Biochemist: The target is a cupin domain-containing protein from Haloferax: MSYTKANYREVDELGGGLHFMRDVLETERLGFTVLECDPNWTGKAHDHAEEDHEEVYFLVSGDATLVVEGEKIPLETGDAVRVSPEDTRQFRNGDTESFVVVAGSP

The starting nanobody, numbered sequentially, is: QVQLVESGGGLVQPGGSLRLSCVDSRSISPYTILNWYRQAPGKERELVAALYDEGNIKYADSVKGRFTISRDNAKNTVYLQMRDLKPEDTAVYYCNLYDLRSRRPSPWGQGTQVTVSS

Modelled complex:
């Protein structure tokens, strides 16, 4: 099969907004996550040093802050932030709904 | 192999209470997101409650104020306390644990049946 198609709304929501699409898309080298953030939602602080995953956070709509190694990075619609695997990141939504895509590799 | 075991379901009258448990054979880590889902016959599985950390908890609108998610790390157990149960809460309830660092959810267990009927 040369392609796999899925709608994120068909993927079971994890953590109250996270839609991890790797399995349904059967990707081997890419992570792809859709996050529908409720107002004031805060993700867990974490890193990917052991997995060696580089990630990009893309704010499709809304307003939020990405905290990277303690630095608060304000995000507006259309902003993208690359985060190195070893850096601790935490996503903090604003007071309105936001829509976020997180892509990573491997 | 990871195996989740849900328990605590049963038949209860409207207005009653049940406490569901989910035991994971592995230790729950600080990176684990704890989730409860339910699936009624002929419907898609839906998220009921999610515990991120530090009181960062999401509930489905239909259960807010009636259900409480919690954990006991010493017992590797996640709980769903259900109060004021209604016929529409009838479903098979599943827990699922997701580790942010591995980016893989736990496999689905068999679930536990909750039936609310007079």
């Amino acid at each position: 099969m040369s392609y796999t198609k899925a709608n994120y709304r068909e993927v079971d929501e994890l953590g109250g907004g996270l839609h991890f699409m790797r399995d349904v898309l059967e990707t081997e080298r890419l992570g792809f996550t859709v996050l529908e953030c409720d107002p004031n939602w805060t993700g867990k602080a974490h890193d990917h040093a052991e997995e060696d995953h580089e990630e990009v956070y893309f704010l499709v709509s809304g307003d939020a802050t990405l905290v990277v190694e303690g630095e608060k990075i304000p995000l507006e619609t259309g902003d993208a932030v690359r985060v190195s695997p070893e850096d601790t990141r935490q996503f903090r939504n604003g007071d309105t709904e936001s829509f976020v895509v997180v892509a990573g590799s491997p | 192999q990871v195996q989740l075991v849900e328990s605590g379901g049963g038949l209860v009258q409207p207005g009653g209470s049940l406490r569901l448990s989910c035991v994971d054979s592995r230790s729950i880590s600080p990176y684990t997101i704890l989730n409860w889902y339910r699936q009624a016959p002929g419907k898609e599985r839906e998220l009921v409650a999610a515990l991120y950390d530090e009181g960062n908890i999401k509930y489905a609108d239909s259960v807010k104020g009636r259900f409480t998610i919690s954990r006991d790390n010493a017992k590797n157990t996640v709980y769903l306390q259900m109060r004021d149960l209604k016929p529409e809460d009838t479903a098979v309830y599943y827990c699922n644990l997701y580790d942010l660092r591995s980016r893989r959810p736990s496999p689905w267990g068999q679930g536990t049946q909750v039936t609310v009927s007079s």

Structural biologist: Every structure and binding outcome here is computed from a model of the interface, not measured.

Biochemist: What does the first trial, Y31P+Y52W in the nanobody's CDR1 and CDR2, do?

Structural biologist: The starting design has no reliable pose, so neither tyrosine has known contacts. Predicted binding is weaker, and the variant cannot be placed confidently either.

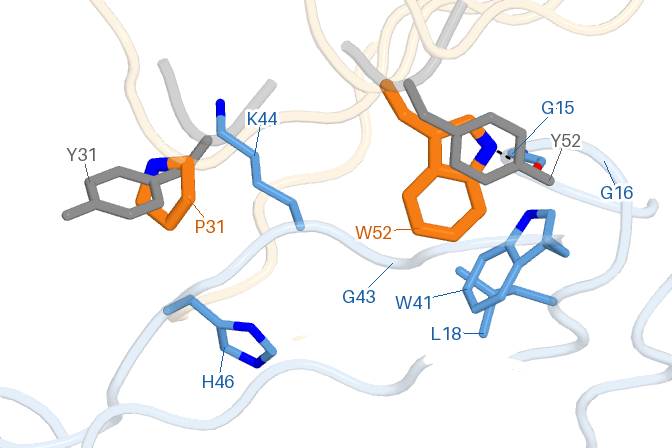
Y31P+Y52W near target G15, W41, K44 and H46, with old side chains gray, new ones orange and target residues blue. Dashes in these pictures mark polar contacts in a single prediction; only those that persist from model to model count as bonds in the text.

Biochemist: And D53Y+N56D, both in CDR2?

Structural biologist: Their original partners are also unknown. The pair underperforms in silico, with no dependable pose to explain why.

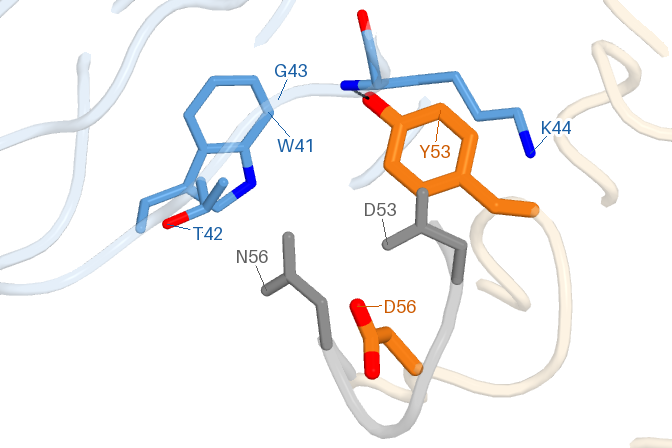
D53Y+N56D with target W41, T42, G43 and K44.

Biochemist: What about R103Y in CDR3?

Structural biologist: The arginine has no assignable contacts, and predicted binding hardly changes. The tyrosine lies against target F20, G31, H48 and H53 and hydrogen-bonds to E55, but we keep the starting sequence.

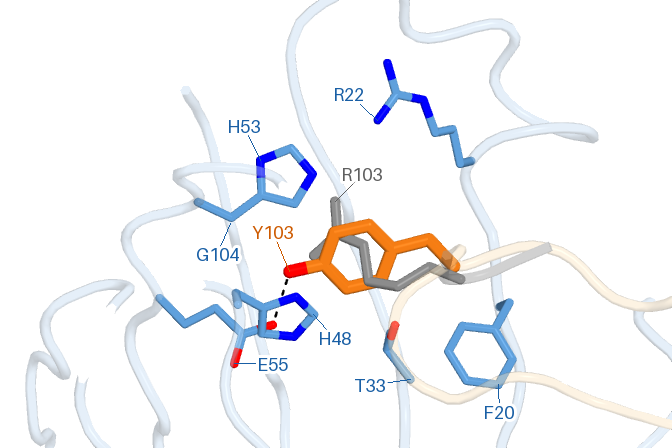
R103Y with target F20, H48, H53 and E55.

Biochemist: Suppose Y52W comes with serine at 31, as Y31S+Y52W?

Structural biologist: From the same unplaced tyrosines, this is predicted to be tolerated, without gain or a clear pose. Serine therefore seems less harmful than proline here, perhaps because proline constrains the loop.

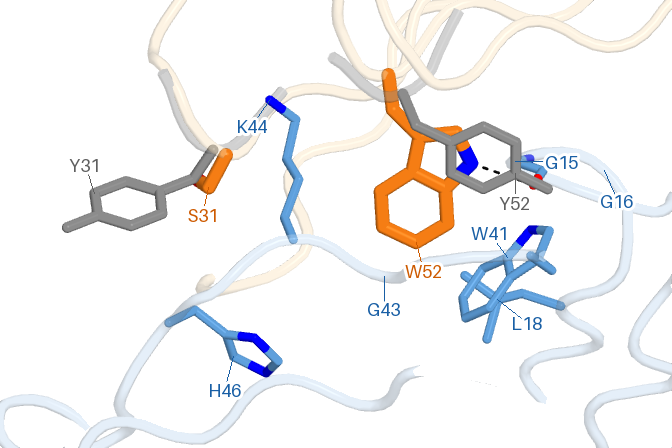
Y31S+Y52W with target G15, W41, K44 and H46.

Biochemist: How does K58Y in CDR2 fare?

Structural biologist: The lysine's partners are uncertain. The mutation is neutral in silico and is not retained, although the ring rests on target G16.

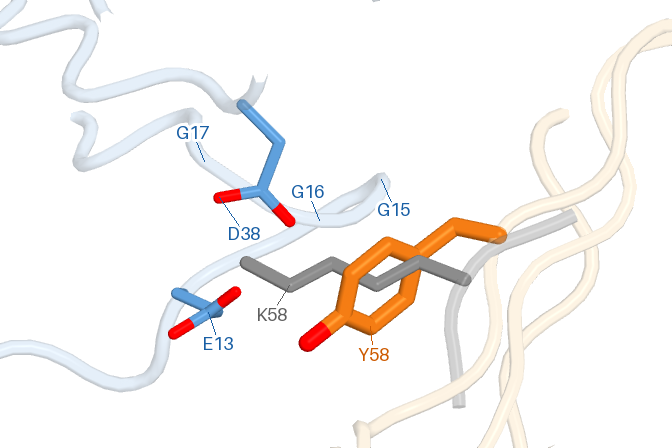
K58Y with target E13, G16 and D38.

Biochemist: And R103N?

Structural biologist: Replacing that unplaced arginine leaves predicted binding about level. The short, polar asparagine only grazes target F20, H48, H53 and E55.

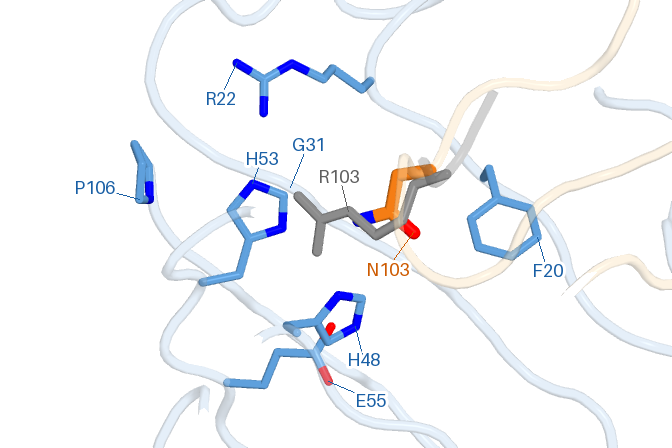
R103N with target F20, H48, H53 and E55.

Biochemist: What does R103L do?

Structural biologist: It replaces the same arginine and is predicted to strengthen binding, so this becomes the parent sequence. Leucine packs against target H48 and H53. A nonpolar side chain probably suits those rings, though shape must matter too, since tyrosine reaches them without benefit.

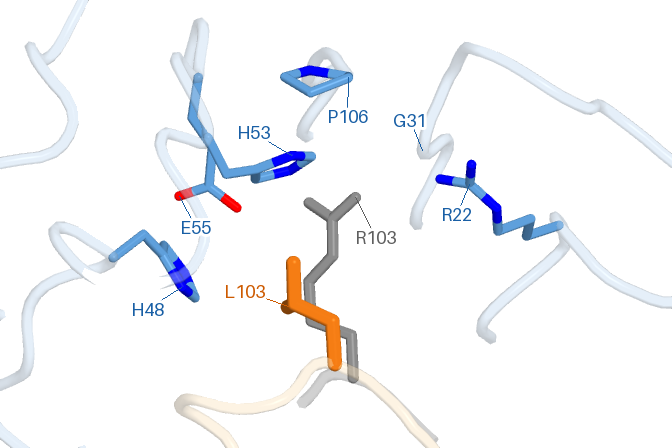
R103L with target R22, H48, H53 and E55.

Biochemist: What about Y98I in CDR3?

Structural biologist: The tyrosine sits against target L14 and F20. Predicted binding is essentially unchanged, so the parent sequence stays. Isoleucine covers the same pair, suggesting that nonpolar contact matters more than the hydroxyl. Elsewhere, binder Y37 gains target L14 and G15, binder D53 pairs with target K44, and binder L47 leaves target E13.

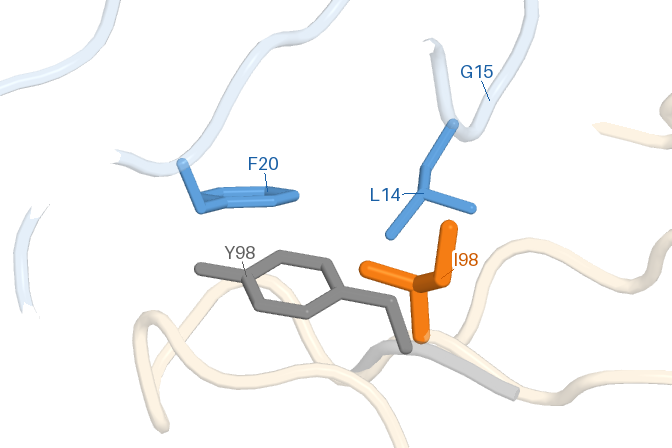
Y98I with target L14, G15 and F20.

Biochemist: And Y31K+R101H, spanning CDR1 and CDR3?

Structural biologist: Binder Y31 leans on target H46, while R101 skims target H46, D47, H48, E50 and E51. The variant is predicted to bind more weakly and its pose becomes uncertain. Losing either the ring or the charge near those acids could be responsible.

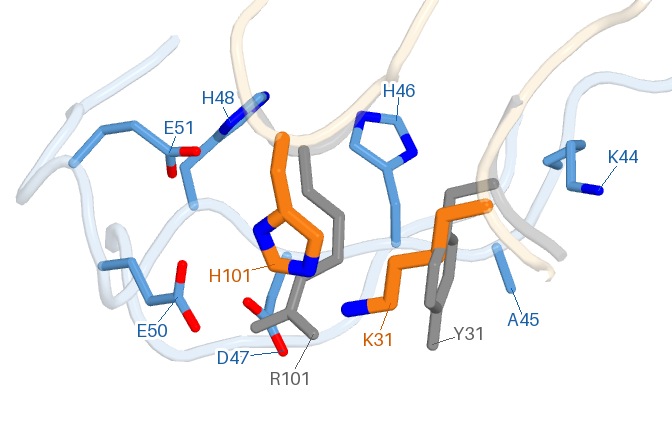
Y31K+R101H with target H46, D47, E50 and E51.

Biochemist: How about Y31D+S102H?

Structural biologist: Besides Y31 on target H46, this alters CDR3's S102, which brushes target E51. It is predicted to be damaging and leaves no trustworthy pose. Aspartate may be unwelcome near an acidic target loop, but the histidine could also contribute.

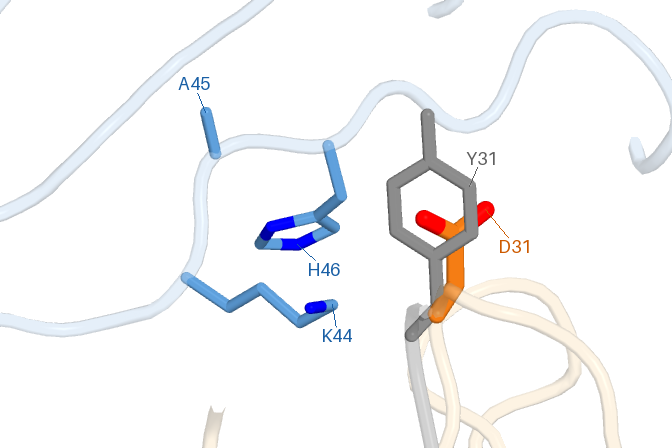
Y31D with target K44, A45 and H46.

Biochemist: What happens with L100F+R101F in CDR3?

Structural biologist: Binder L100 packs against target K44 and H46, and R101 lightly touches the stretch around E50. Predicted binding is much weaker, with no settled pose. Two bulky rings may crowd the site while removing a useful charge.

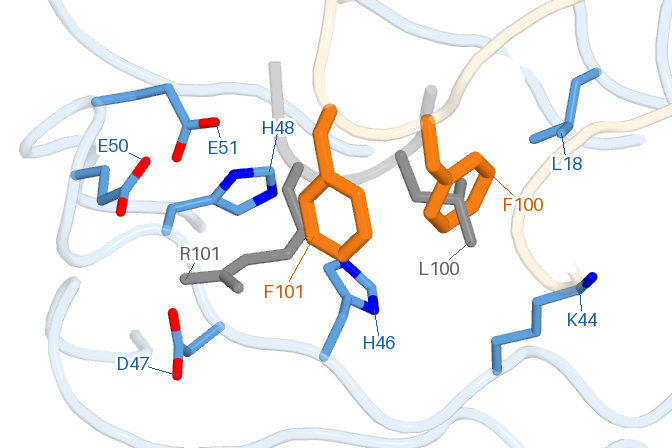
L100F+R101F with target K44, H46, E50 and E51.

Biochemist: And Y52L+Y98W?

Structural biologist: Binder Y52 contacts target G15, W41, G43 and K44, hydrogen-bonding to K44 through both backbone and side chain. Y98 lies on target L14 and F20. The pair outperforms the parent sequence by a wide margin in silico and replaces it.

Leucine keeps G15, W41 and the backbone bond, while tryptophan covers L14 and F20. Binder D53 gains a salt bridge to target K44, and binder P105 meets target D23. Binder K58 trades salt bridges with target E13 and D38 for packing on W41. A smaller residue at 52 and a broader ring at 98 may seat the nanobody better, but neither can be credited alone.

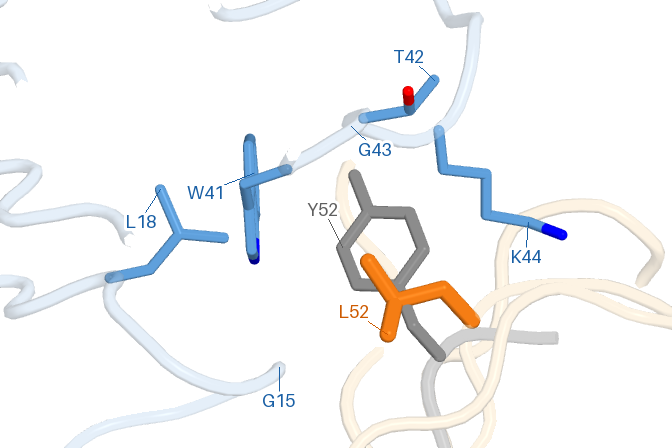
Y52L with target G15, W41, G43 and K44.

Biochemist: What does L100Q+R104W do in CDR3?

Structural biologist: L100 rests on target K44 and H46. Binder R104 forms a salt bridge with target D23, close to the like-charged R22. The change is predicted to weaken binding. Glutamine keeps only H46, and tryptophan lies on R22 without the bridge. Those losses apparently outweigh a new backbone hydrogen bond from binder R101 to target H48.

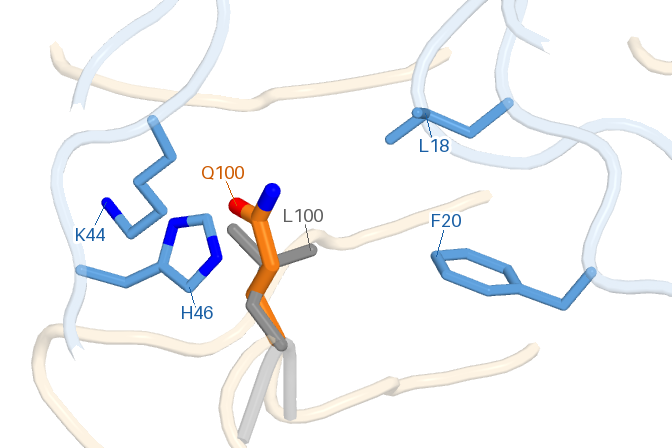
L100Q with target L18, F20, K44 and H46.

Biochemist: And R101L by itself?

Structural biologist: The arginine now lies against target E51. Predicted binding is far weaker, and the leucine contacts target H46 instead. This single mutation suggests that the acidic patch favors a long, positive side chain, consistent with the earlier histidine and phenylalanine variants.

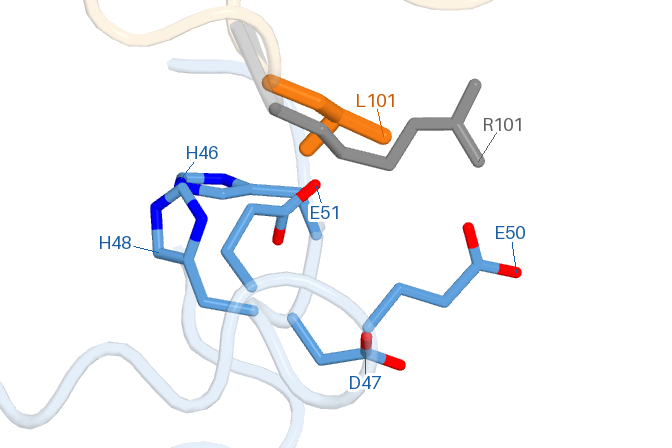
R101L with target H46, E50 and E51.

Biochemist: What about P30R+S102T, in CDR1 and CDR3?

Structural biologist: Binder P30 makes a backbone hydrogen bond to target K44, and S102 has no persistent partner. The pair is predicted to be advantageous and becomes the parent sequence. Arginine keeps that bond and adds a salt bridge to target D47, which binder Y31 now also packs against and hydrogen-bonds to. Threonine just brushes target R22. Engaging D47 is a plausible reason, though neither mutation is tested alone.

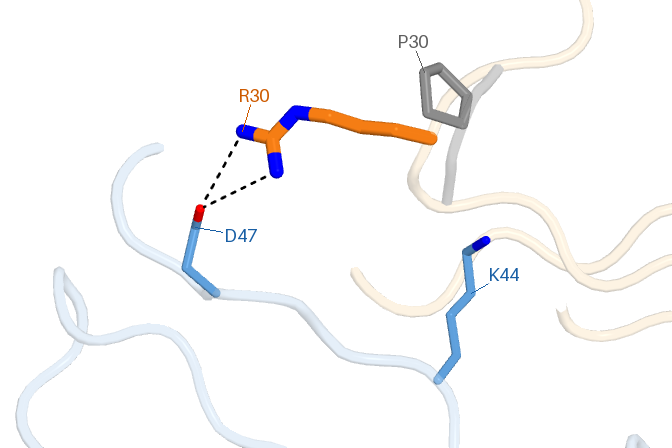
P30R with target K44 and D47.

Biochemist: How does L103V+R104W fare?

Structural biologist: L103 sits on target F20 and H53, while R104 lies along target R22 and D23, bridging to the latter. The variant underperforms badly in silico. Valine scarcely reaches F20, and tryptophan only grazes D23. Binder N35 loses target L14 and binder P105 loses D23, although binder N56 gains target T42. Shorter reach and lost charge probably loosen CDR3 together.

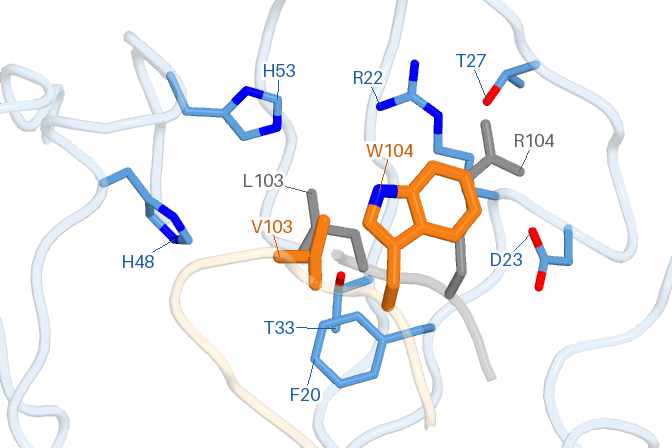
L103V+R104W with target F20, R22, D23 and H53.

Biochemist: And L52K+R101Y?

Structural biologist: Binder L52 packs against target G15 and G43 and bonds to K44 through its backbone. R101 forms a salt bridge with target E50 and rests on E51. The variant is predicted to bind much more weakly, with no reliable pose. Losing R101 may suffice, but a lysine near target K44 could add repulsion.

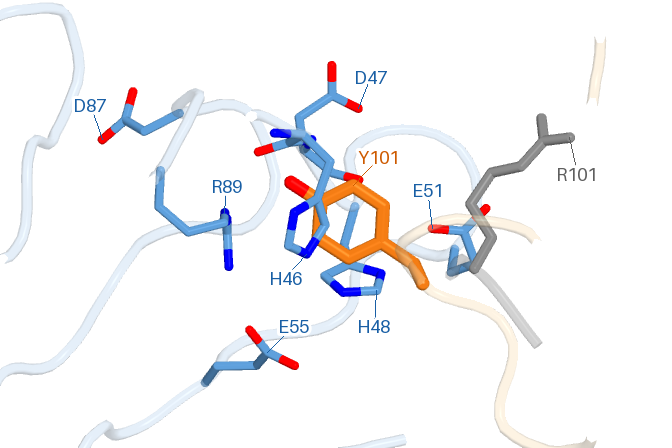
R101Y, overlaid on the parent sequence's pose, with target H46, D47, H48 and E51.

Biochemist: What does Y31F+R104E do?

Structural biologist: Y31 contacts target H46 and D47, hydrogen-bonding to D47, and R104 pairs with target D23 beside R22. The mutations are predicted to be severely damaging. Phenylalanine, lacking the hydroxyl, keeps only H46, and glutamate finds no stable partner, perhaps repelled by D23. Binder R30 also loses its bridge to D47, and L103 loses target H53.

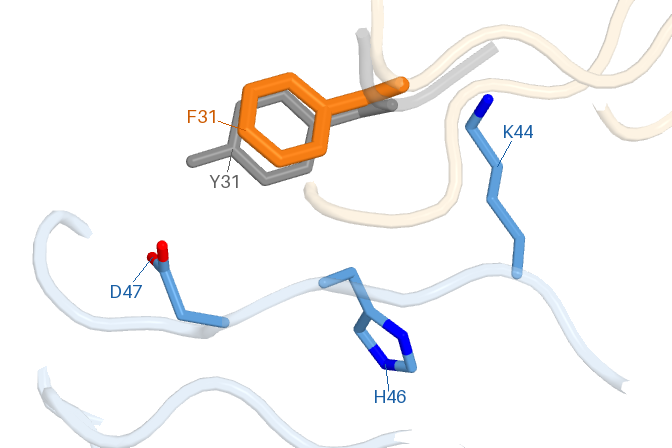
Y31F with target K44, H46 and D47.

Biochemist: And Y31S+D53E?

Structural biologist: Y31 holds target H46 and D47, and binder D53 forms a salt bridge with target K44. Predicted binding is far weaker. Serine merely grazes K44, the longer glutamate touches it without a salt bridge, and R30's bridge to D47 disappears again. Y31 may help organize that site. Serine was tolerated alongside Y52W, but that comparison involved no defined interface.

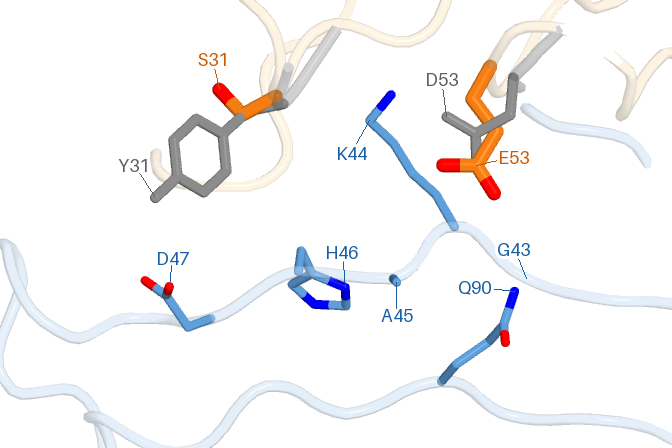
Y31S+D53E with target K44, H46 and D47.

Biochemist: Which design is best overall?

Structural biologist: The one carrying P30R+Y52L+Y98W+S102T+R103L. It has a confidently modeled interface and far stronger predicted binding than the start: QVQLVESGGGLVQPGGSLRLSCVDSRSISRYTILNWYRQAPGKERELVAALLDEGNIKYADSVKGRFTISRDNAKNTVYLQMRDLKPEDTAVYYCNLWDLRTLRPSPWGQGTQVTVSS

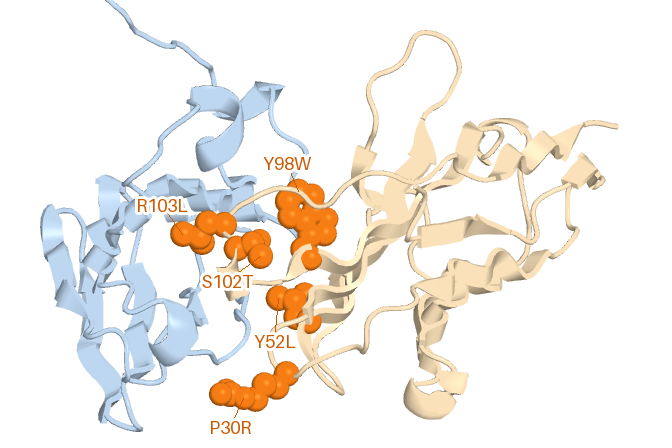
The whole complex, with the target pale blue, the binder pale orange and side chains differing from the start as orange spheres.

Biochemist: What does this target want from a binder?

Structural biologist: The predictions favor nonpolar packing surrounded by matched charges. Binder W98 covers target L14 and F20, L103 fits against target F20 and H53, L100 lies on target K44 and H46, and L52 sits over target G15 and G43. Of these, only leucine at 103 shows a benefit in isolation.

Around them, the models favor arginines facing the target's acids: binder R30 at D47, R101 at E50 and E51, and R104 at D23. R101 has the clearest support. Binder Y31 supplies a ring and hydroxyl for target H46 and D47, and binder D53 a short acid for target K44. Framework residues Y37, R45, L47 and W108 also contact target D12 or E13, but remain untested.

The predictions argue against removing the positive charge at 101 or 104, replacing Y31, shortening L103, lengthening D53, putting lysine at 52, or making L100 polar or aromatic. Apart from 101, those warnings come from paired mutations, so individual blame remains uncertain.